# Designing a nanobody against the flagellar protein FlbD

The target is the flagellar protein FlbD from Chlamydiia.

Target sequence: MIRLTKFTGEEFFLNPDTVKSIEDVGDTVLTLVTGERLLIQESPEKFRKMFIAYKKELYMSALVSPDVPNMMAVQAGHGESNGH

Starting nanobody, numbered sequentially along its chain: DVQLVESGGGLVQAGGSLRVSCAASGRGARFLIMGWFRQAPGKEREFVAAIDVQLRTTYYADSVKGRFTISRDSAKNTVYLQMNSLKPEDTAVYYCAAGYGTRPGRPYLRDLYNYWGQGTQVTVSS

A model of the two together, with the target as the first chain:
């Protein structure tokens, strides 16, 4: 989940994987995969950076997880193996 | 400081026509949806029509489809409701509404609309 700000200033949490597109049409419009659209305060560039940071955080958690095989999960940026 | 100001309401005979207008002003008066709801005495406020500002798609309640037409003048930031073939059951206070979100096929959801006008009375006599 990432924290975003509606055009009204109200904060909300969004699963960024549900975003189909984001565009600047004078304001920032999010289009969700459901077809729902909403105005937010964050720029498309800020959203892009937040999405990348979110993905990096998820991958770092997977690398240090006990489910990641030992030979590959030593440090961030190392490969991972299939299996237990 | 967003304001929605309705105008054009009045008394009209059944079968007649009337056009109501809603002018939007203020910072943040850039919407994804604009529309009309109405409320008759003793009834819940109900959806009438909406326009998706970006896609220019129009929506109508079944009770008004074919009789009412919503349109928008982007230069004036104004939305219109042309009401033709008016019936006594169309008598209500008509409210302009505008908002910053849309949901496909569900323009009637009140939570899409962040701002509401004061309302304009439309009275249809038999």
């Amino acid at each position: 989940m990432i924290r975003l700000t509606k055009f009204t200033g109200e904060e909300f949490f969004l699963n960024p994987d549900t975003v189909k597109s984001i565009e600047d049409v004078g304001d920032t419009v999010l289009t969700l995969v459901t077809g729902e659209r909403l105005l937010i305060q964050e720029s498309p560039e800020k959203f892009r950076k937040m999405f990348i940071a979110y993905k990096k955080e998820l991958y770092m958690s997977a690398l240090v997880s006990p489910d990641v095989p030992n030979m590959m999960a030593v440090q961030a940026g190392h490969g991972e193996s299939n299996g237990h | 400081d967003v304001q929605l100001v309705e105008s054009g309401g009045g008394l009209v005979q059944a079968g007649g026509s009337l056009r109501v207008s809603c002018a939007a002003s203020g910072r943040g008066a850039r919407f994804l949806i604009m529309g009309w709801f109405r409320q008759a005495p003793g009834k819940e406020r109900e959806f009438v029509a909406a326009i998706d500002v970006q896609l220019r798609t129009t929506y109508y309640a079944d009770s008004v489809k074919g009789r009412f037409t919503i349109s928008r003048d982007s230069a004036k930031n104004t939305v219109y409701l042309q009401m033709n073939s008016l019936k006594p059951e169309d008598t209500a206070v008509y409210y302009c509404a505008a908002g910053y979100g849309t949901r496909p096929g569900r323009p009637y959801l009140r939570d899409l609309y962040n701002y509401w006008g004061q309302g304009t009375q439309v009275t249809v006599s038999s």

Every structure and binding outcome here is a computed prediction, not an experimental measurement.

## 1. D52E

Asp52, in the nanobody's CDR2, forms a salt bridge with the target's Arg37. Does D52E enhance predicted binding?

No, it reduces it, and the candidate has no reliable pose. Glutamate keeps the charge but is one carbon longer, so this spot may demand the right length as well as the right charge.

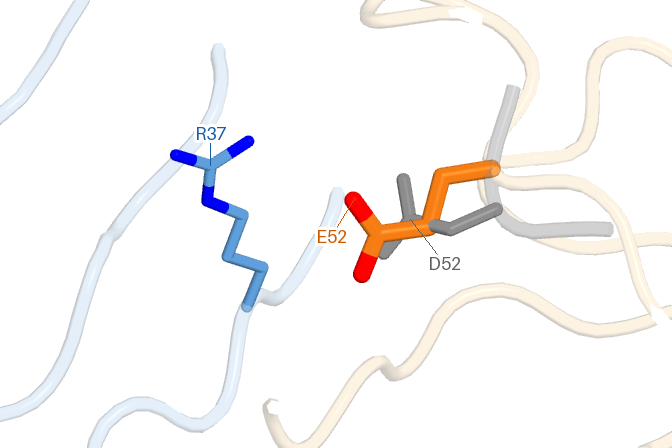
D52E beside the target's Arg37, with the old side chain in gray, the new one in orange and target residues in blue. In every panel, a dashed line is a polar contact in that particular model; only those that persist from model to model count as bonds in the text.

## 2. L32D

Leu32, in CDR1, rests against the target's Val29, Arg37, Leu38 and Leu39. How does L32D affect the computed favourability of binding?

It goes down, and no clear binding mode emerges. Although aspartate could in principle pair with Arg37, burying a charge on this largely hydrophobic patch is probably costly.

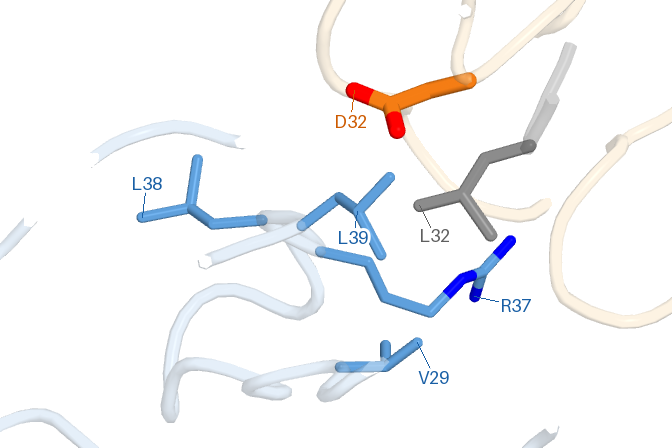
L32D with the target's Val29, Arg37, Leu38 and Leu39.

## 3. G28K, L32Y and L55K

In CDR1, Gly28 grazes the target's Phe7 and Leu32 covers the hydrophobic patch. In CDR2, Leu55 leans on the target's Arg37. Is predicted binding lost with G28K, L32Y and L55K?

Yes, it declines, and the pose becomes uncertain. Tyrosine may crowd the patch, and Lys55 may repel Arg37, but the three effects cannot be separated.

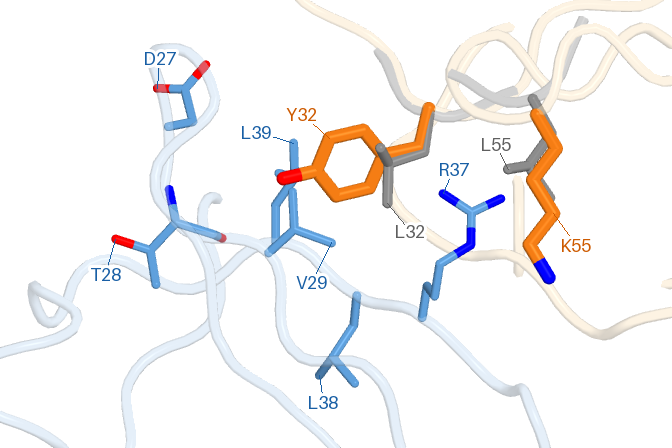
L32Y and L55K, laid onto the parent's pose, near target residues including Val29, Arg37, Leu38 and Leu39.

## 4. G28A, D52G and N114G

The nanobody's Gly28 and its CDR3 residue Asn114 only brush the target's Phe7 and Thr8, respectively, while Asp52 pairs with Arg37. True or false: with G28A, D52G and N114G, the candidate is expected to bind less well than the parent sequence.

True, and it cannot be placed with confidence. Removing the salt bridge is the likeliest cause, though the other mutations may contribute.

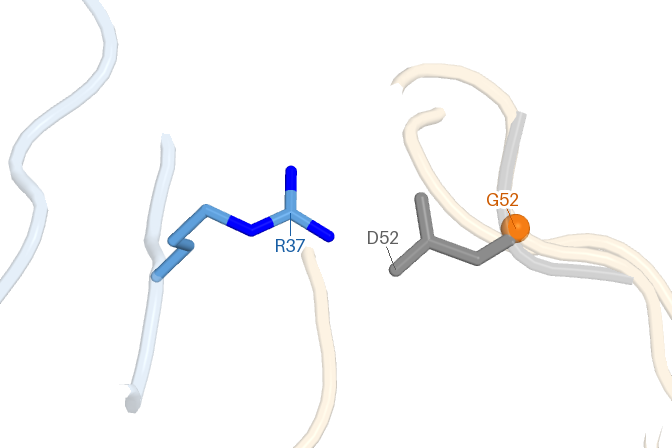
D52G, laid onto the parent's pose, beside the target's Arg37.

## 5. L32S, L55I and P104M

The nanobody's Leu32 sits on the hydrophobic patch, Leu55 meets the target's Arg37, and Pro104 in CDR3 lies against the target's Gly35. What do L32S, L55I and P104M do to the modelled strength of the complex?

They weaken it, leaving no dependable pose. Serine offers little hydrophobic surface, isoleucine branches closer to the backbone, and losing proline may loosen the loop. Any of these could matter.

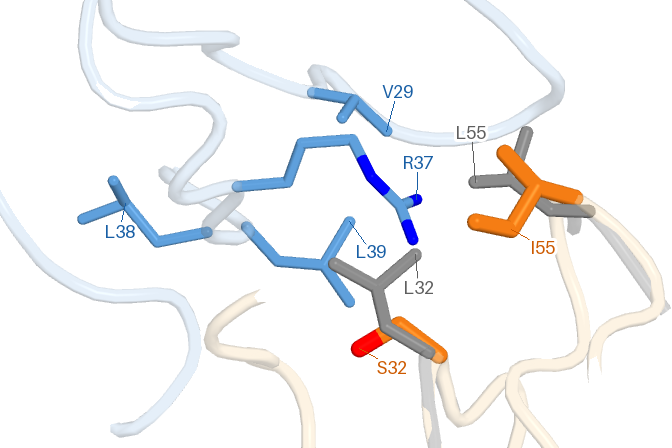
L32S and L55I, laid onto the parent's pose, with the target's Val29, Arg37, Leu38 and Leu39.

## 6. T102V

Thr102, in CDR3, makes a backbone-to-backbone hydrogen bond with the target's Arg37 and a further hydrogen bond to that residue. Does T102V enhance predicted binding?

Yes, it does. Val102 keeps the backbone bond and trades the other for packing against Arg37. Valine has nearly threonine's shape, with a methyl in place of the hydroxyl, which probably suits the nonpolar stem of arginine. This candidate becomes the parent sequence.

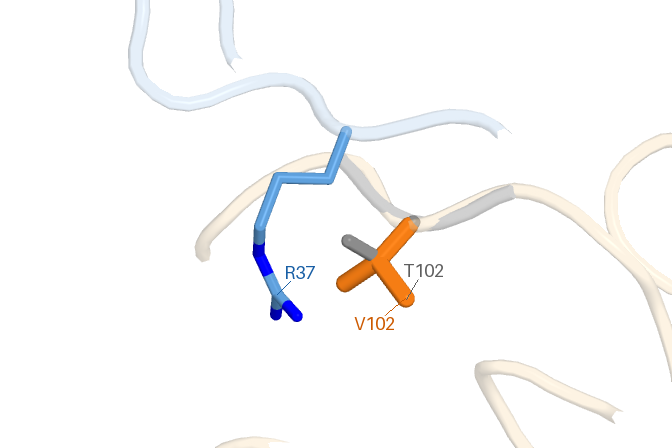
T102V beside the target's Arg37.

## 7. G28L, D52E and Y100D

The nanobody's Gly28 skims the target's Phe7, and Asp52 pairs with Arg37. Tyr100, in CDR3, lies against the target's Phe7, Thr8 and Leu39 and shares a backbone hydrogen bond with Leu39. How do G28L, D52E and Y100D affect the computed favourability of binding?

It drops steeply, with no trustworthy pose. D52E is already unfavourable alone, and replacing an aromatic ring with a small acid probably adds to the harm. The effect of Leu28 cannot be read here.

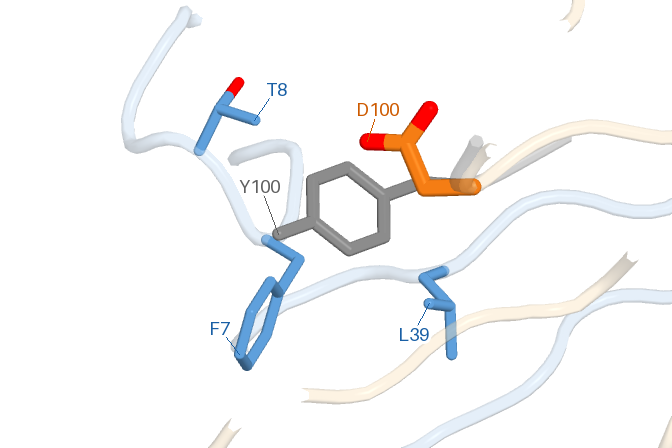
Y100D with the target's Phe7, Thr8 and Leu39.

## 8. G28Y, L55D and G101D

The nanobody's Gly28 is in faint contact with the target's Phe7, and Leu55 rests on Arg37. Gly101, in CDR3, just reaches the target's Arg37 and Leu38. Is predicted binding lost with G28Y, L55D and G101D?

Yes, it declines. Tyr28 gains packing against Phe7, but Asp55 hardly meets Arg37, and Asp101 presses against the target's Glu36, which is also negative. Repulsion and lost packing plausibly outweigh the new contact. An acid placed near an arginine does not guarantee a salt bridge.

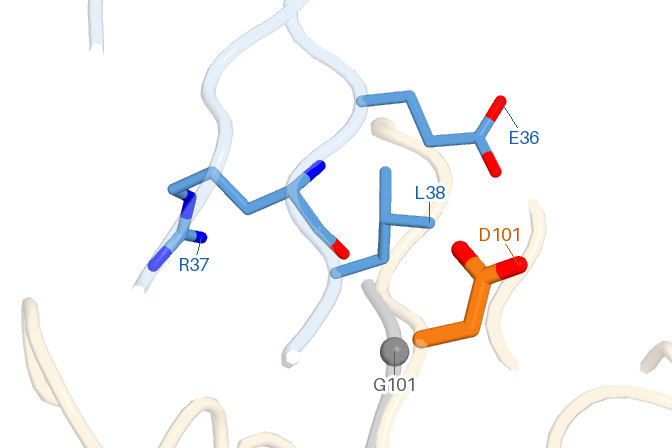
G101D with the target's Glu36, Arg37 and Leu38.

## 9. G28L, L55F and Y108D

The nanobody's Gly28 grazes the target's Phe7, Leu55 leans on Arg37, and Tyr108 in CDR3 has no lasting target contact. True or false: with G28L, L55F and Y108D, the candidate is expected to bind less well than the parent sequence.

False; it is predicted to bind better. Leu28 settles against Phe7, Phe55 lies against Arg37, and Asp108 makes no stable contact. The nanobody's Arg30 also gains packing with Phe7, and its Pro104 with the target's Glu36. Added hydrophobic contact and an aromatic ring beside arginine could both help, but no single mutation can take the credit. All three enter the parent sequence.

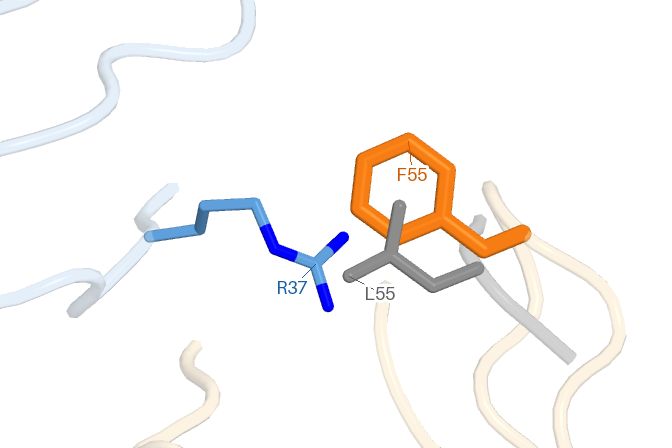
L55F beside the target's Arg37.

## 10. V102E

The nanobody's Val102 nestles against the target's Arg37 and bonds to its backbone. What does V102E do to the modelled strength of the complex?

It weakens it greatly, and the pose is no longer well defined. Glutamate gives up valine's compact nonpolar shape and may be repelled by the target's nearby Glu36.

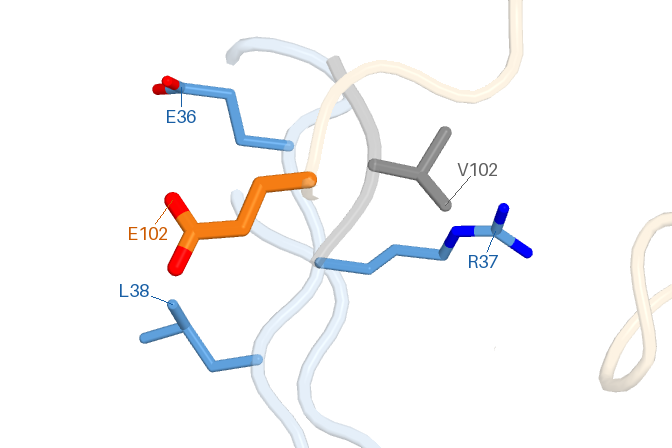
V102E with the target's Glu36, Arg37 and Leu38.

## 11. L28G, F55S and P104G

The nanobody's Leu28 contacts the target's Phe7, Phe55 covers Arg37, and Pro104 lies against Gly35 and Glu36. Do L28G, F55S and P104G enhance predicted binding?

No, they reduce it sharply, and no convincing pose remains. Each removes packing surface from a different CDR, and the glycines may make the loops more flexible. Their individual shares are unknown.

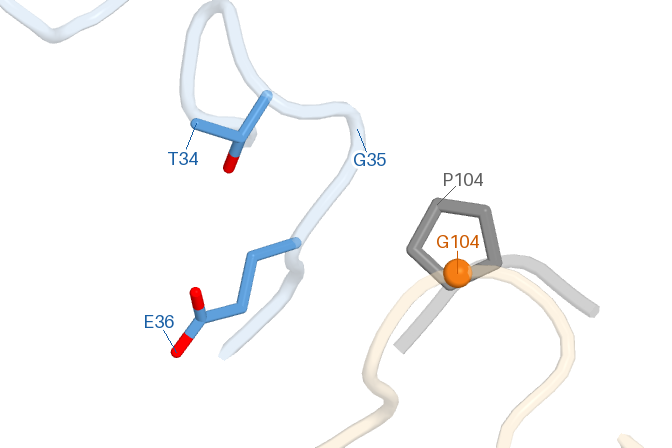
P104G with the target's Thr34, Gly35 and Glu36.

## 12. Q54Y

Gln54, in CDR2, hydrogen-bonds to the target's Glu23 and Arg37 and touches Val29. How does Q54Y affect the computed favourability of binding?

It falls a long way, and the candidate's placement is uncertain. Glutamine's amide can both donate and accept hydrogen bonds, suiting a spot between an acid and a base. A bulky, rigid tyrosine probably cannot reproduce that geometry.

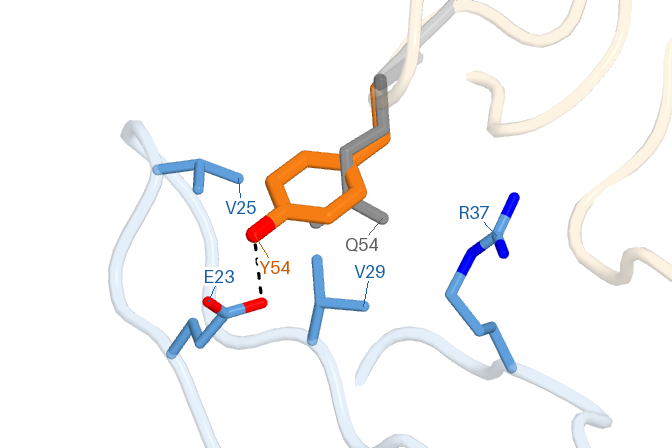
Q54Y with the target's Glu23, Val25, Val29 and Arg37.

## 13. L32M

In the current parent sequence, Leu32 sits against the target's Arg37, Leu38 and Leu39. Is predicted binding lost with L32M?

Yes, it declines heavily. Met32 still meets Arg37 and Leu39, and exchanges Leu38 for Val29. That small shift does not explain so large a loss, though it may be that the patch needs leucine's branched shape as well as its hydrophobicity.

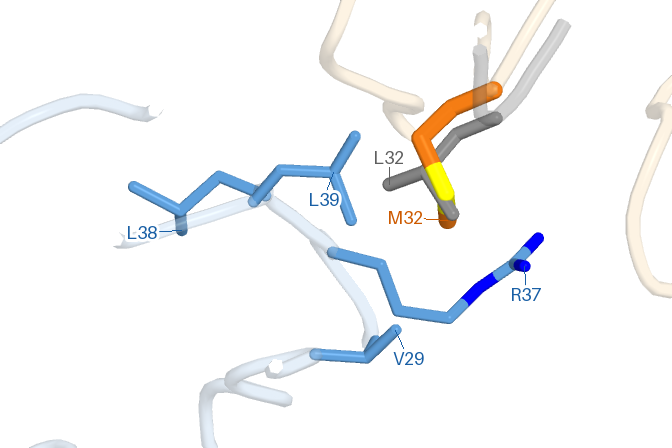
L32M with the target's Val29, Arg37, Leu38 and Leu39.

## 14. Y115V

Tyr115, at the end of CDR3, only brushes the target's Thr8. True or false: with Y115V, the candidate is expected to bind less well than the parent sequence.

False; predicted binding improves, and the mutation joins the parent sequence. Val115 has no persistent contact with the target, so the contacts do not account for the gain. An indirect effect on the loop's shape is possible.

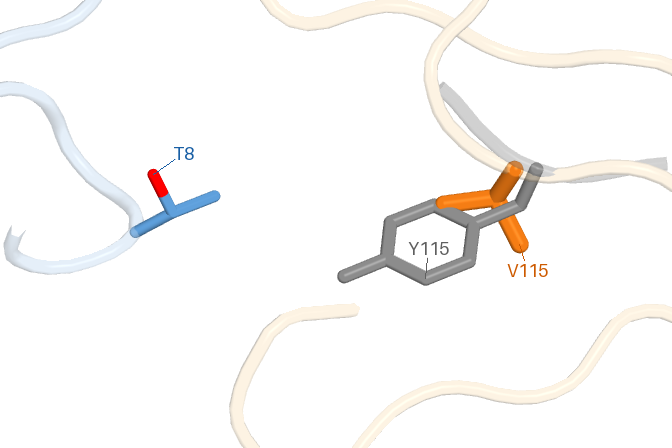
Y115V near the target's Thr8.

## 15. F31L, Y100E and R103K

Phe31, in CDR1, skims the target's Leu39. In CDR3, Tyr100 contacts the target's Phe7, Thr8 and Leu39, bonding to the last through its backbone, while Arg103 lies along Glu36 and forms a salt bridge with it. What do F31L, Y100E and R103K do to the modelled strength of the complex?

They weaken it severely, leaving no reliable pose. An acid in place of the Tyr100 ring is the chief suspect, but the two milder mutations are not cleared.

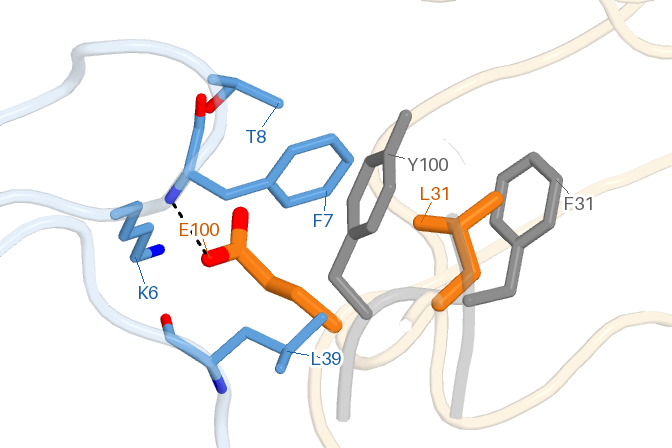
Y100E and F31L with the target's Lys6, Phe7, Thr8 and Leu39.

## 16. L28I

The nanobody's Leu28 rests on the target's Phe7. Does L28I enhance predicted binding?

No, it reduces it greatly. Ile28 makes no sustained target contact. Isoleucine matches leucine in size but branches next to the backbone, which may alter the loop or keep the side chain from reaching Phe7.

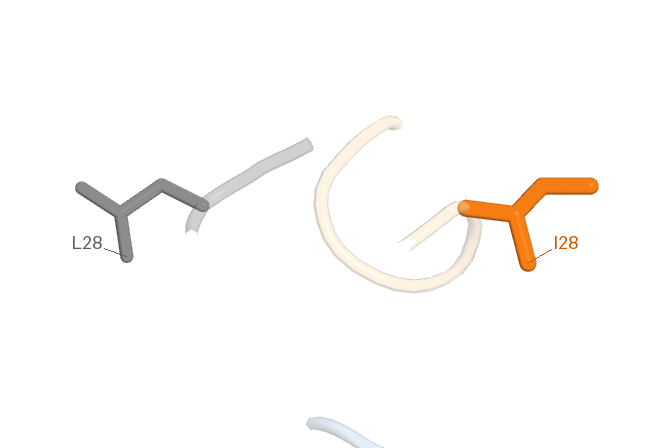
L28I, with the parent laid onto the candidate's pose and no target residue close enough to draw.

## 17. Y100R

The nanobody's Tyr100 spans the target's Phe7, Thr8 and Leu39 and hydrogen-bonds to the Leu39 backbone. How does Y100R affect the computed favourability of binding?

It goes down. Arg100 keeps the same partners and the backbone bond, so no lost contact explains the result. A neutral aromatic ring probably suits this mostly nonpolar surface better than a flexible, charged chain.

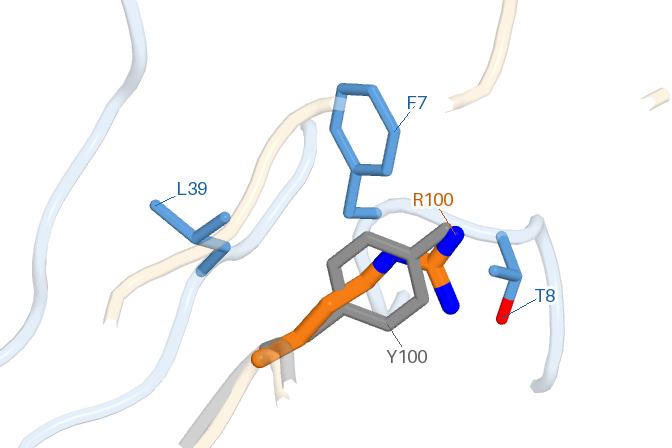
Y100R with the target's Phe7, Thr8 and Leu39.

## 18. D52E

The nanobody's Asp52 still forms its salt bridge with the target's Arg37, now with Phe55 and Val102 around the same arginine. Is predicted binding lost with D52E in this setting?

Yes, it declines steeply. Glu52 keeps the salt bridge, but the nanobody's Val102 loses its packing against Arg37. The longer acid may shift the arginine, preserving one interaction at the expense of another.

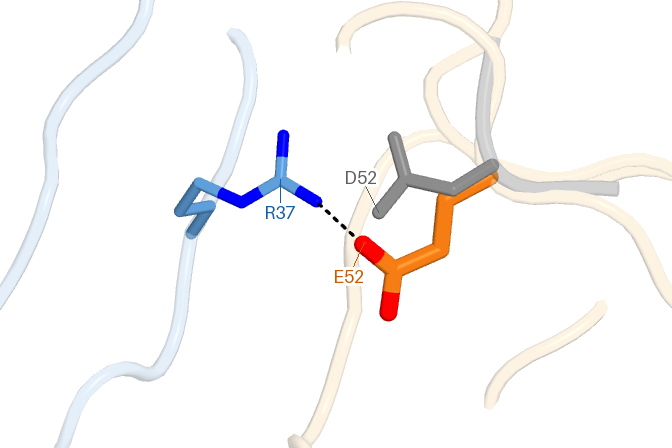
D52E beside the target's Arg37.

## The best design and what FlbD wants

The best design is candidate 14, which carries G28L, L55F, T102V, Y108D and Y115V. It is predicted to bind far better than the starting nanobody, and its interface is modelled with confidence.

Final sequence: DVQLVESGGGLVQAGGSLRVSCAASGRLARFLIMGWFRQAPGKEREFVAAIDVQFRTTYYADSVKGRFTISRDSAKNTVYLQMNSLKPEDTAVYYCAAGYGVRPGRPDLRDLYNVWGQGTQVTVSS

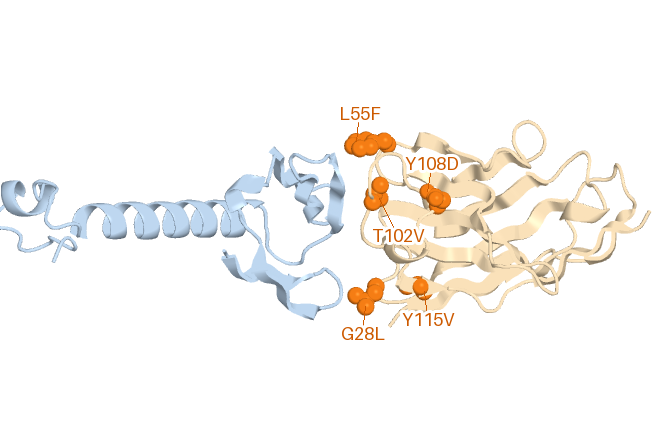
The whole final complex, with the target in pale blue, the nanobody in pale orange and side chains that differ from the start as orange spheres.

The predictions favour a binder built around the target strand from Gly35 to Leu39, especially Arg37. The nanobody surrounds that arginine with a short acid at 52, a hydrogen-bonding glutamine at 54, a hydrophobic side chain at 55 (phenylalanine in the best design) and a compact valine at 102. Backbone hydrogen bonds from its positions 100 and 102 fasten CDR3 to the strand.

On the neighbouring nonpolar surface, the predictions favour leucine at nanobody position 32, over the target's Val29, Leu38 and Leu39; tyrosine at 100, over Phe7, Thr8 and Leu39; and leucine at 28, against Phe7. The nanobody's Arg30 and Arg103 pair with the target's Asp27 and Glu36, and its Pro104 covers Gly35 and Glu36, though none of these three is tested alone. Valine is preferred to tyrosine at 115 for reasons the contacts do not reveal.

The predictions argue against charges on the nonpolar surface, acids near the target's Glu36, a bulky ring at nanobody position 54 and stripping away packing side chains. Even conservative mutations call for caution: D52E, L32M and L28I each lower predicted binding on their own, suggesting that this target is as particular about shape as about chemistry.